Editing a nanobody against a Hungatella epimerase

The target is dTDP-4-dehydrorhamnose 3,5-epimerase from Hungatella: MGGFKFEQCGNIEGLYLVEPQVFSDERGYNLEAYHAGSFRDAGLDMVFVQDNLSMSAKGTLRGMHFQKNYQQGKLVCVVSGEVFDAVVDIRDGSRTYGQWFGTVLSAETKNMLYVPEGFAHGFLVLSDTAVFMVS

The starting nanobody, numbered sequentially rather than by an antibody scheme: QVQLVESGGGLVQAGGSLRLSCAASGFTGRILSVHWYRQAPGKEREWVAAIISNNGNTHYADSVKGRFTISRDNAKNTVYLQMNSLKPEDTAVYYCNVDTLGGGFDFSYYWGQGTQVTVSA

Here is the predicted structure of the unmutated complex.
Amino acid sequence: MGGFKFEQCGNIEGLYLVEPQVFSDERGYNLEAYHAGSFRDAGLDMVFVQDNLSMSAKGTLRGMHFQKNYQQGKLVCVVSGEVFDAVVDIRDGSRTYGQWFGTVLSAETKNMLYVPEGFAHGFLVLSDTAVFMVS
Amino acid sequence: QVQLVESGGGLVQAGGSLRLSCAASGFTGRILSVHWYRQAPGKEREWVAAIISNNGNTHYADSVKGRFTISRDNAKNTVYLQMNSLKPEDTAVYYCNVDTLGGGFDFSYYWGQGTQVTVSA
């Protein structure tokens, strides 16, 4: 395994917590946030065509933002700060239709969430500011 | 109507303990998570702790790890924040924040009015 750890979120098929391998020293850290071969070996065979990076401004209270995902899956990563990330399975015919999963994603833990298409997805910024990347 | 009522704040000496409560009522959807925030005078509101409703997992800001414990009583629909080893820096208004999922898979969040915690040196 190319250093990623994939854990299915409860019984919701296709939804994973993803832990990258982090290389650290006194200068900082380095990690692969995505590696196509490693994801394919874990059964996640996709092509990300766009990465979005956003920052919530310092000093503002940030609300939760939920959107339906009808496109290919998303990889969610927090580059700075902490967010509460929640998803709901709304795939037609899913055994887990209507079930949800939530967790705290943070820059400190570097954990990520892979969300398949057909989920509603939202997040709440917990820290004063957060930098949030969605692939 | 959705109501969040915080209680349990007060004046306590450094090193002491307080237990805050957040009683939730009037929700028509499912509660996803409950958070505690705090806001000291002249400071930005900061996140303190979270409890995730479906599995009970808890998360804490670094400044309170090991001293604060968030917990839940589902029968009473109440979330608690046990605050131990309190410091003057913990002085703030503490707010409960609840995230919900409605029947149409719409997400909402709600704030309480806050409860004052004052920690004297």

Every structure and binding outcome here comes from computational prediction, and none has been measured.

The first mutant has tryptophan in place of Leu101, in the binder's CDR3. This is a large predicted loss for binding against the starting design, which serves as the baseline until something beats it. Leucine rests against the target's Val88, whereas the mutant cannot be placed reliably on the target. The likely problem is that an indole ring needs more room than this spot offers.

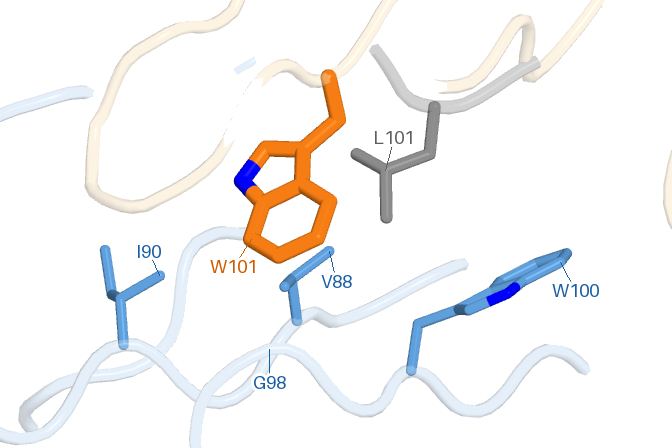
Tryptophan in place of Leu101 near target Val88, Ile90 and Trp100, with the old side chain gray, the new one orange and target residues blue. Dashes in these pictures mark polar contacts in a single prediction; only those that persist from model to model count as bonds in the text.

With valine in place of Ile52, in CDR2, predicted recognition of the target is about equal to the baseline's. Isoleucine touches the target's Phe84, Trp100 and Gly102. Valine, one carbon smaller but still branched and nonpolar, keeps the latter two and gives up Phe84 at no apparent cost. The baseline stays as it is.

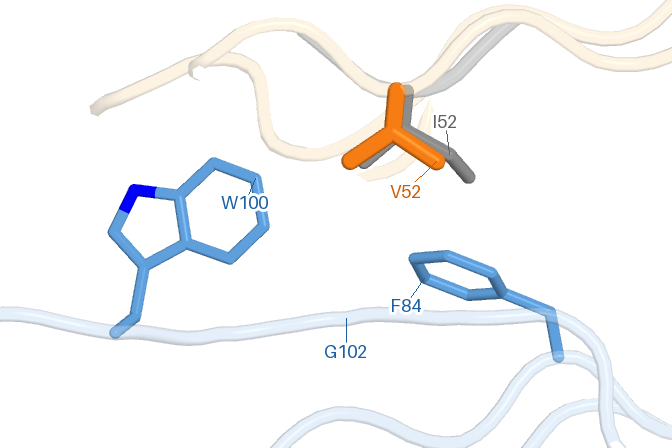
Valine in place of Ile52, with target Phe84, Trp100 and Gly102.

Next comes threonine in place of Ile52. This binder is predicted to bind far more weakly than the baseline. Isoleucine's packing on target Phe84, Trp100 and Gly102 gives way to a model with no dependable binding position. Threonine is nearly the shape of the tolerated valine, so the probable culprit is its hydroxyl, which is costly to bury against aromatic rings.

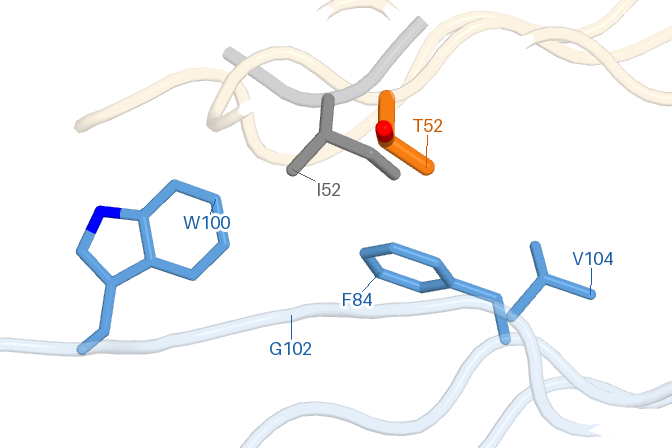
Threonine in place of Ile52, with target Phe84, Trp100, Gly102 and Val104.

Modelling isoleucine in place of Leu32 (CDR1) together with leucine in place of Asp99 (CDR3) suggests better binding. Position 32 keeps the target's Trp100 but lets go of Phe84. Aspartate only grazes target Phe84 and Leu124, while the new leucine settles against Leu61 and Phe84. Elsewhere, binder Leu101 picks up target Trp100, and binder His35 loses target Leu126. Replacing a charge with hydrocarbon beside a greasy patch is a plausible reason for the gain, but neither edit is tested alone. Both enter the baseline.

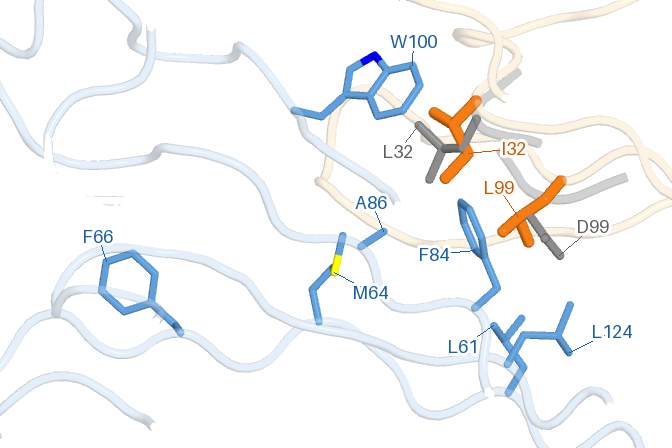
Isoleucine in place of Leu32 and leucine in place of Asp99, with target Leu61, Phe84, Trp100 and Leu124.

The mutant with leucine in place of Phe107, in CDR3, should bind more tightly than the baseline, according to the prediction. The ring contacts target Leu61, Met64, Ala86 and Gly122, and leucine keeps all but Ala86. The binder also gains packing from Arg30 to target Trp100 and from Leu101 to target Met64, plus a salt bridge from its Lys65 to target Glu108. Perhaps the smaller hydrophobe lets the surrounding surfaces fit together better. The edit is carried forward.

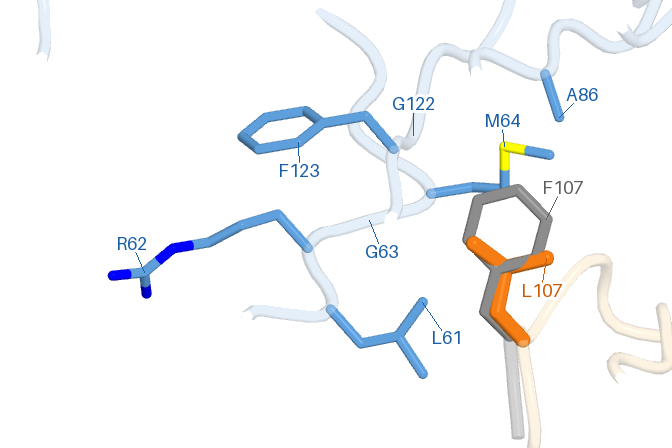
Leucine in place of Phe107, with target Leu61, Met64, Ala86 and Gly122.

Proline in place of Phe105, also in CDR3, is a large loss for predicted binding. Phenylalanine covers the target's Val88, Ile90 and Gly98, and the mutant yields no trustworthy complex. Proline both removes a broad nonpolar surface and restricts the loop's backbone, so either effect could be responsible. Phe105 stays.

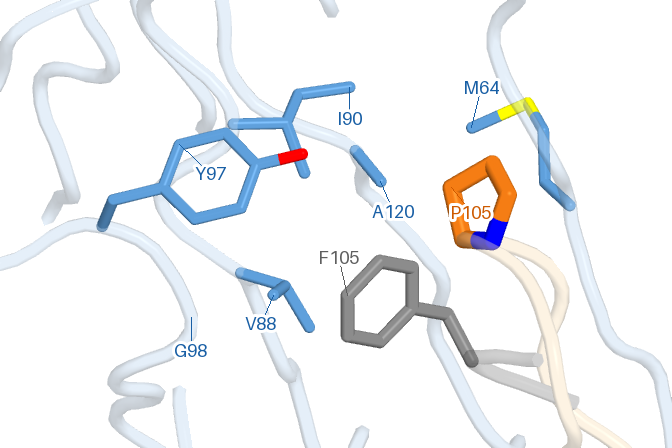
Proline in place of Phe105, with target Met64, Val88, Ile90 and Gly98.

With phenylalanine in place of Tyr109, in CDR3, computed recognition is poorer than in the baseline. Tyrosine lies against target Leu61 and Leu124, while phenylalanine reaches only Leu61. The sole chemical difference is the hydroxyl, which suggests that a polar tip helps the side chain sit well here. The edit is dropped.

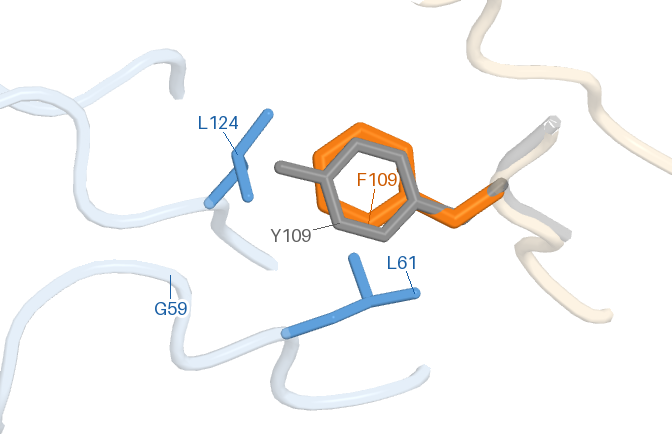
Phenylalanine in place of Tyr109, with target Gly59, Leu61 and Leu124.

Now take valine in place of Leu101. This binder is expected to bind much more weakly than the baseline. By this stage the CDR3 leucine spans target Met64, Val88 and Trp100. Valine retains only Met64, and binder Arg30 also stops packing on target Trp100. Since tryptophan fares badly too, the position appears to need leucine's particular reach and shape as well as its hydrophobicity.

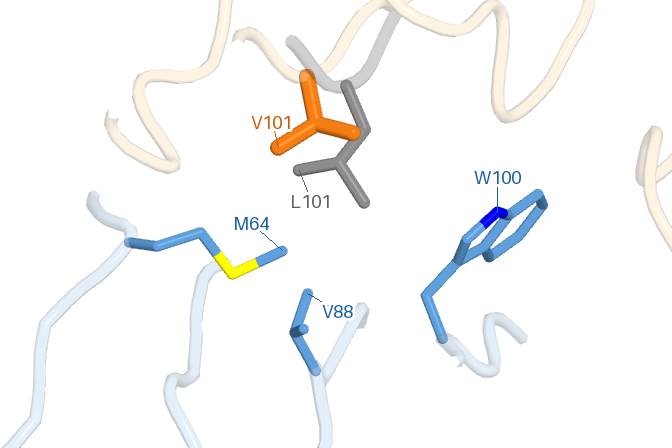
Valine in place of Leu101, with target Met64, Val88 and Trp100.

Modelling valine in place of Ile52 again, now on the updated baseline, suggests better binding. Both side chains touch target Phe84 and Trp100, and the salt bridge from binder Lys65 to target Glu108 disappears, so the contacts don't explain the gain. Valine joins the baseline. An edit that looks neutral in one background can be worth revisiting once other positions have changed.

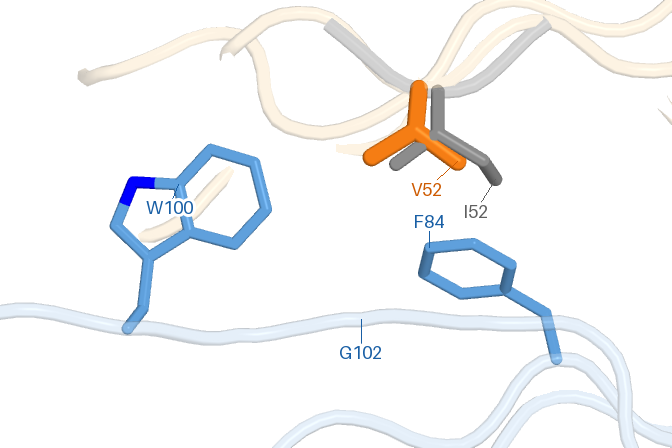
Valine in place of Ile52, beside target Phe84, Trp100 and Gly102.

The mutant with methionine in place of Ile31 (CDR1) and isoleucine in place of His59 (CDR2) is predicted to bind far less tightly than the baseline. Position 31 only brushes target Trp100 before and after, and position 59 stays against target Val104. These contacts offer no explanation, and this mutant alone cannot say which edit does the damage. Neither is kept.

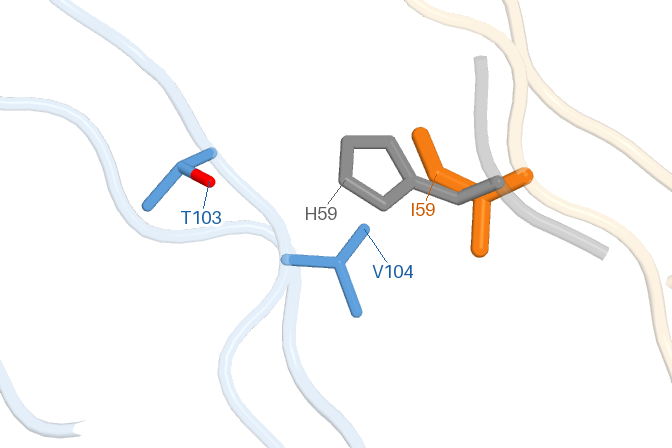
Isoleucine in place of His59, with target Thr103 and Val104.

Proline in place of Ile31 is roughly binding-neutral in the prediction. Either residue makes only glancing contact with target Trp100, so there is probably little packing to lose, and this part of CDR1 seems to accept proline's rigid backbone. The baseline keeps isoleucine.

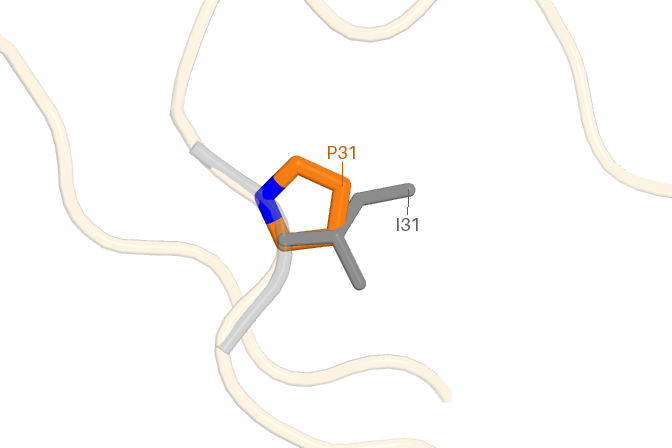
Proline in place of Ile31, with no target residue near enough to draw.

With aspartate in place of Leu107, predicted recognition is far poorer than in the baseline. Leucine nestles among target Leu61, Met64 and Gly122, but the aspartate mutant finds no convincing placement. A carboxylate in that nonpolar patch would presumably have to shed its water with little in return. Leu107 remains.

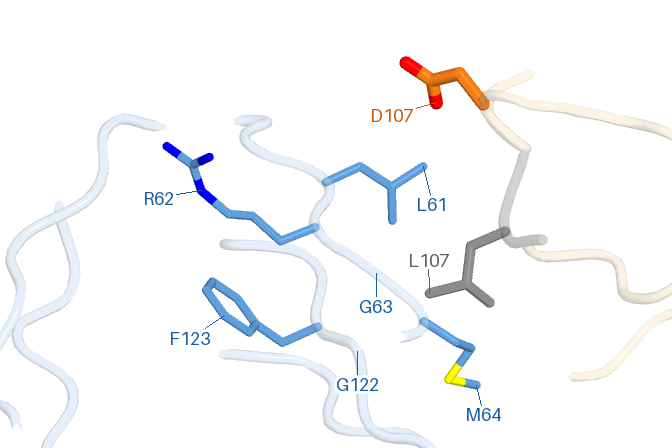
Aspartate in place of Leu107, overlaid on the earlier design's pose, with target Leu61, Met64 and Gly122.

Next is serine in place of Ile31. This binder is computed to bind about as strongly as the baseline, which is left unchanged. Serine skims target Trp100 just as isoleucine does, and binder Phe105 gains a contact with target Gly98 without evident benefit. Tolerance of a small polar residue supports the idea that side chain 31 contributes little.

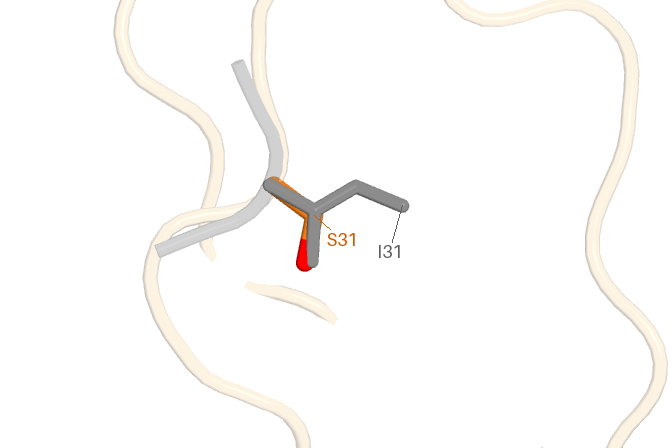
Serine in place of Ile31, with no target residue close enough to show.

Modelling threonine in place of His59 suggests much poorer binding. Threonine still touches target Val104, but contacts shift elsewhere. Binder His35 leaves target Phe84, binder Val52 leaves target Trp100, and binder Asn54 loses its hydrogen bond to that tryptophan's backbone. The binder's His35, Leu99 and Lys65 gain contacts with target Leu126, Leu124 and Glu108, respectively, which evidently do not compensate. Histidine may help seat CDR2 over the aromatic patch, and it stays. That would also fit the poor result of the earlier pair containing isoleucine at 59.

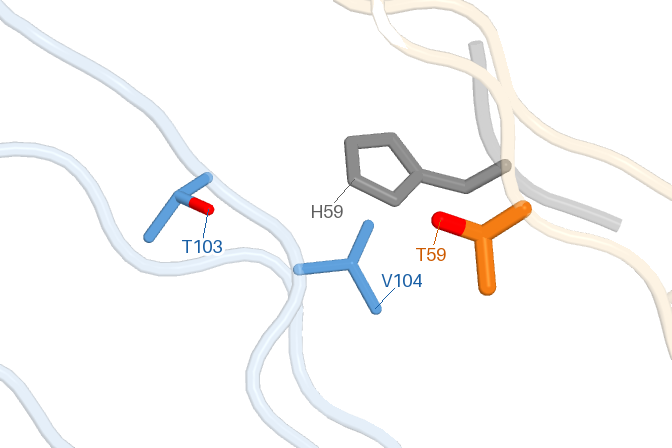
Threonine in place of His59, with target Thr103 and Val104.

The mutant with proline in place of Asn54, in CDR2, is expected to bind less tightly than the baseline. Proline still leans on target Trp100 but cannot donate the hydrogen bond that asparagine makes to its backbone. Binder Ser53 forms a backbone hydrogen bond to that tryptophan instead, while binder Val52 slips from it to target Gly102. The loop seems to rearrange into a less favorable fit, and the edit is dropped.

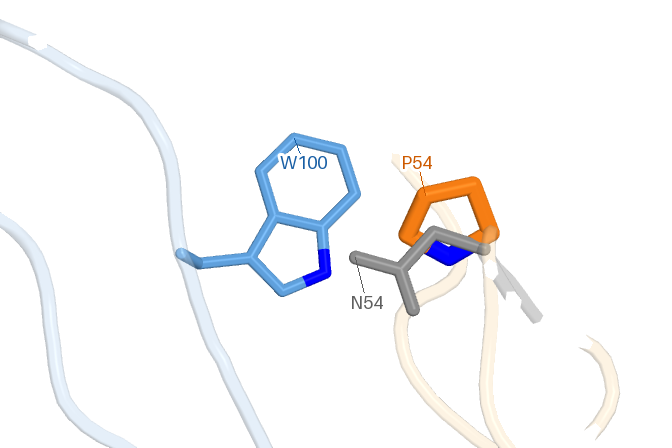
Proline in place of Asn54, with target Trp100.

Glutamine in place of Tyr109 is a predicted gain for binding. In the current baseline, tyrosine packs against target Leu61 and Leu124 and hydrogen-bonds to the backbone of target Gly59. Glutamine loses that bond but keeps both leucines, and the salt bridge from binder Lys65 to target Glu108 returns. Taken with the phenylalanine result, this suggests that the ring is dispensable and that a polar-tipped side chain reaching both leucines suits the site. Glutamine enters the baseline.

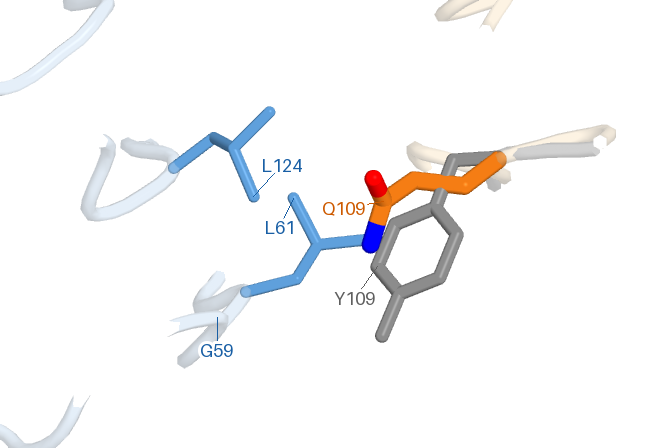
Glutamine in place of Tyr109, with target Gly59, Leu61 and Leu124.

With proline in place of Ile32 and threonine in place of Leu99, modelled recognition is far poorer than in the baseline. Position 32 contacts target Phe84 and Trp100 either way, but leucine's packing on target Leu61 and Phe84 dwindles to threonine's faint touch on Phe84 and Leu124. Binder Val52 also trades target Trp100 for Gly102, and binder Leu107 loses target Gly122. Thinner packing at 99 is a plausible cause, though proline could equally be distorting CDR1. Neither edit is kept.

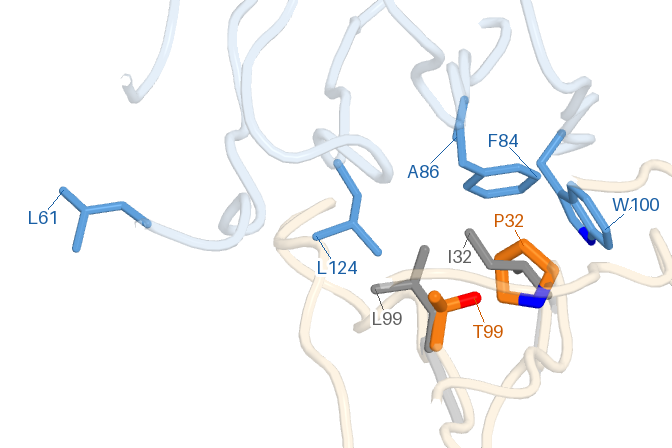
Proline in place of Ile32 and threonine in place of Leu99, with target Leu61, Phe84, Trp100 and Leu124.

The best design overall carries isoleucine in place of Leu32, valine in place of Ile52, leucine in place of both Asp99 and Phe107, and glutamine in place of Tyr109. It is predicted to bind far better than the starting nanobody, and its interface is modelled with confidence.

Its sequence is: QVQLVESGGGLVQAGGSLRLSCAASGFTGRIISVHWYRQAPGKEREWVAAIVSNNGNTHYADSVKGRFTISRDNAKNTVYLQMNSLKPEDTAVYYCNVLTLGGGFDLSQYWGQGTQVTVSA

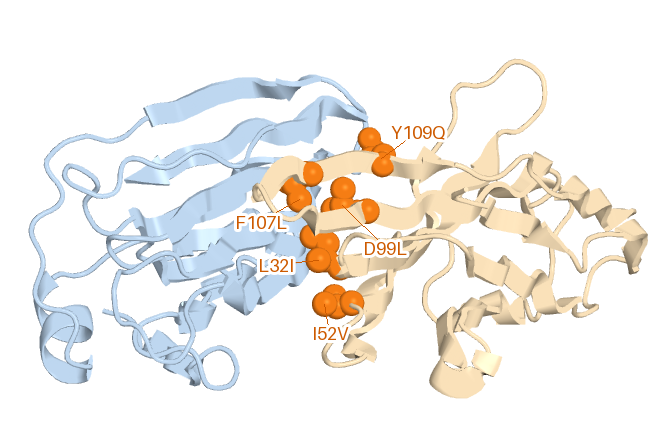
The whole final complex, with the target pale blue, the binder pale orange and side chains that differ from the start as orange spheres.

For this target, the predictions favor well-fitted nonpolar side chains over two patches. The binder's CDR3 covers the one formed by target Leu61, Met64, Val88 and Ile90. Among the residues tried, it does best with leucine at 101 and 107 and phenylalanine at 105. Leucine at 99 also looks favorable, although it is only ever changed alongside position 32. At binder position 109, glutamine is preferred to either aromatic residue.

The other patch is the target's aromatic pair, Phe84 and Trp100. Here the favored binder presents isoleucine at 32 and a small branched hydrophobe at 52, while retaining Asn54 and, against target Val104, His59. Binder position 31 is permissive, accepting proline or serine. Individual polar contacts are less dependable guides: the salt bridge from binder Lys65 comes and goes without tracking the outcome, and the best design's model lacks the Asn54 hydrogen bond.

The predictions argue against a hydroxyl at binder position 52, a negative charge at 107, a much bulkier or a shorter side chain at 101, replacement of His59 with a beta-branched residue, and proline at 54 or 105.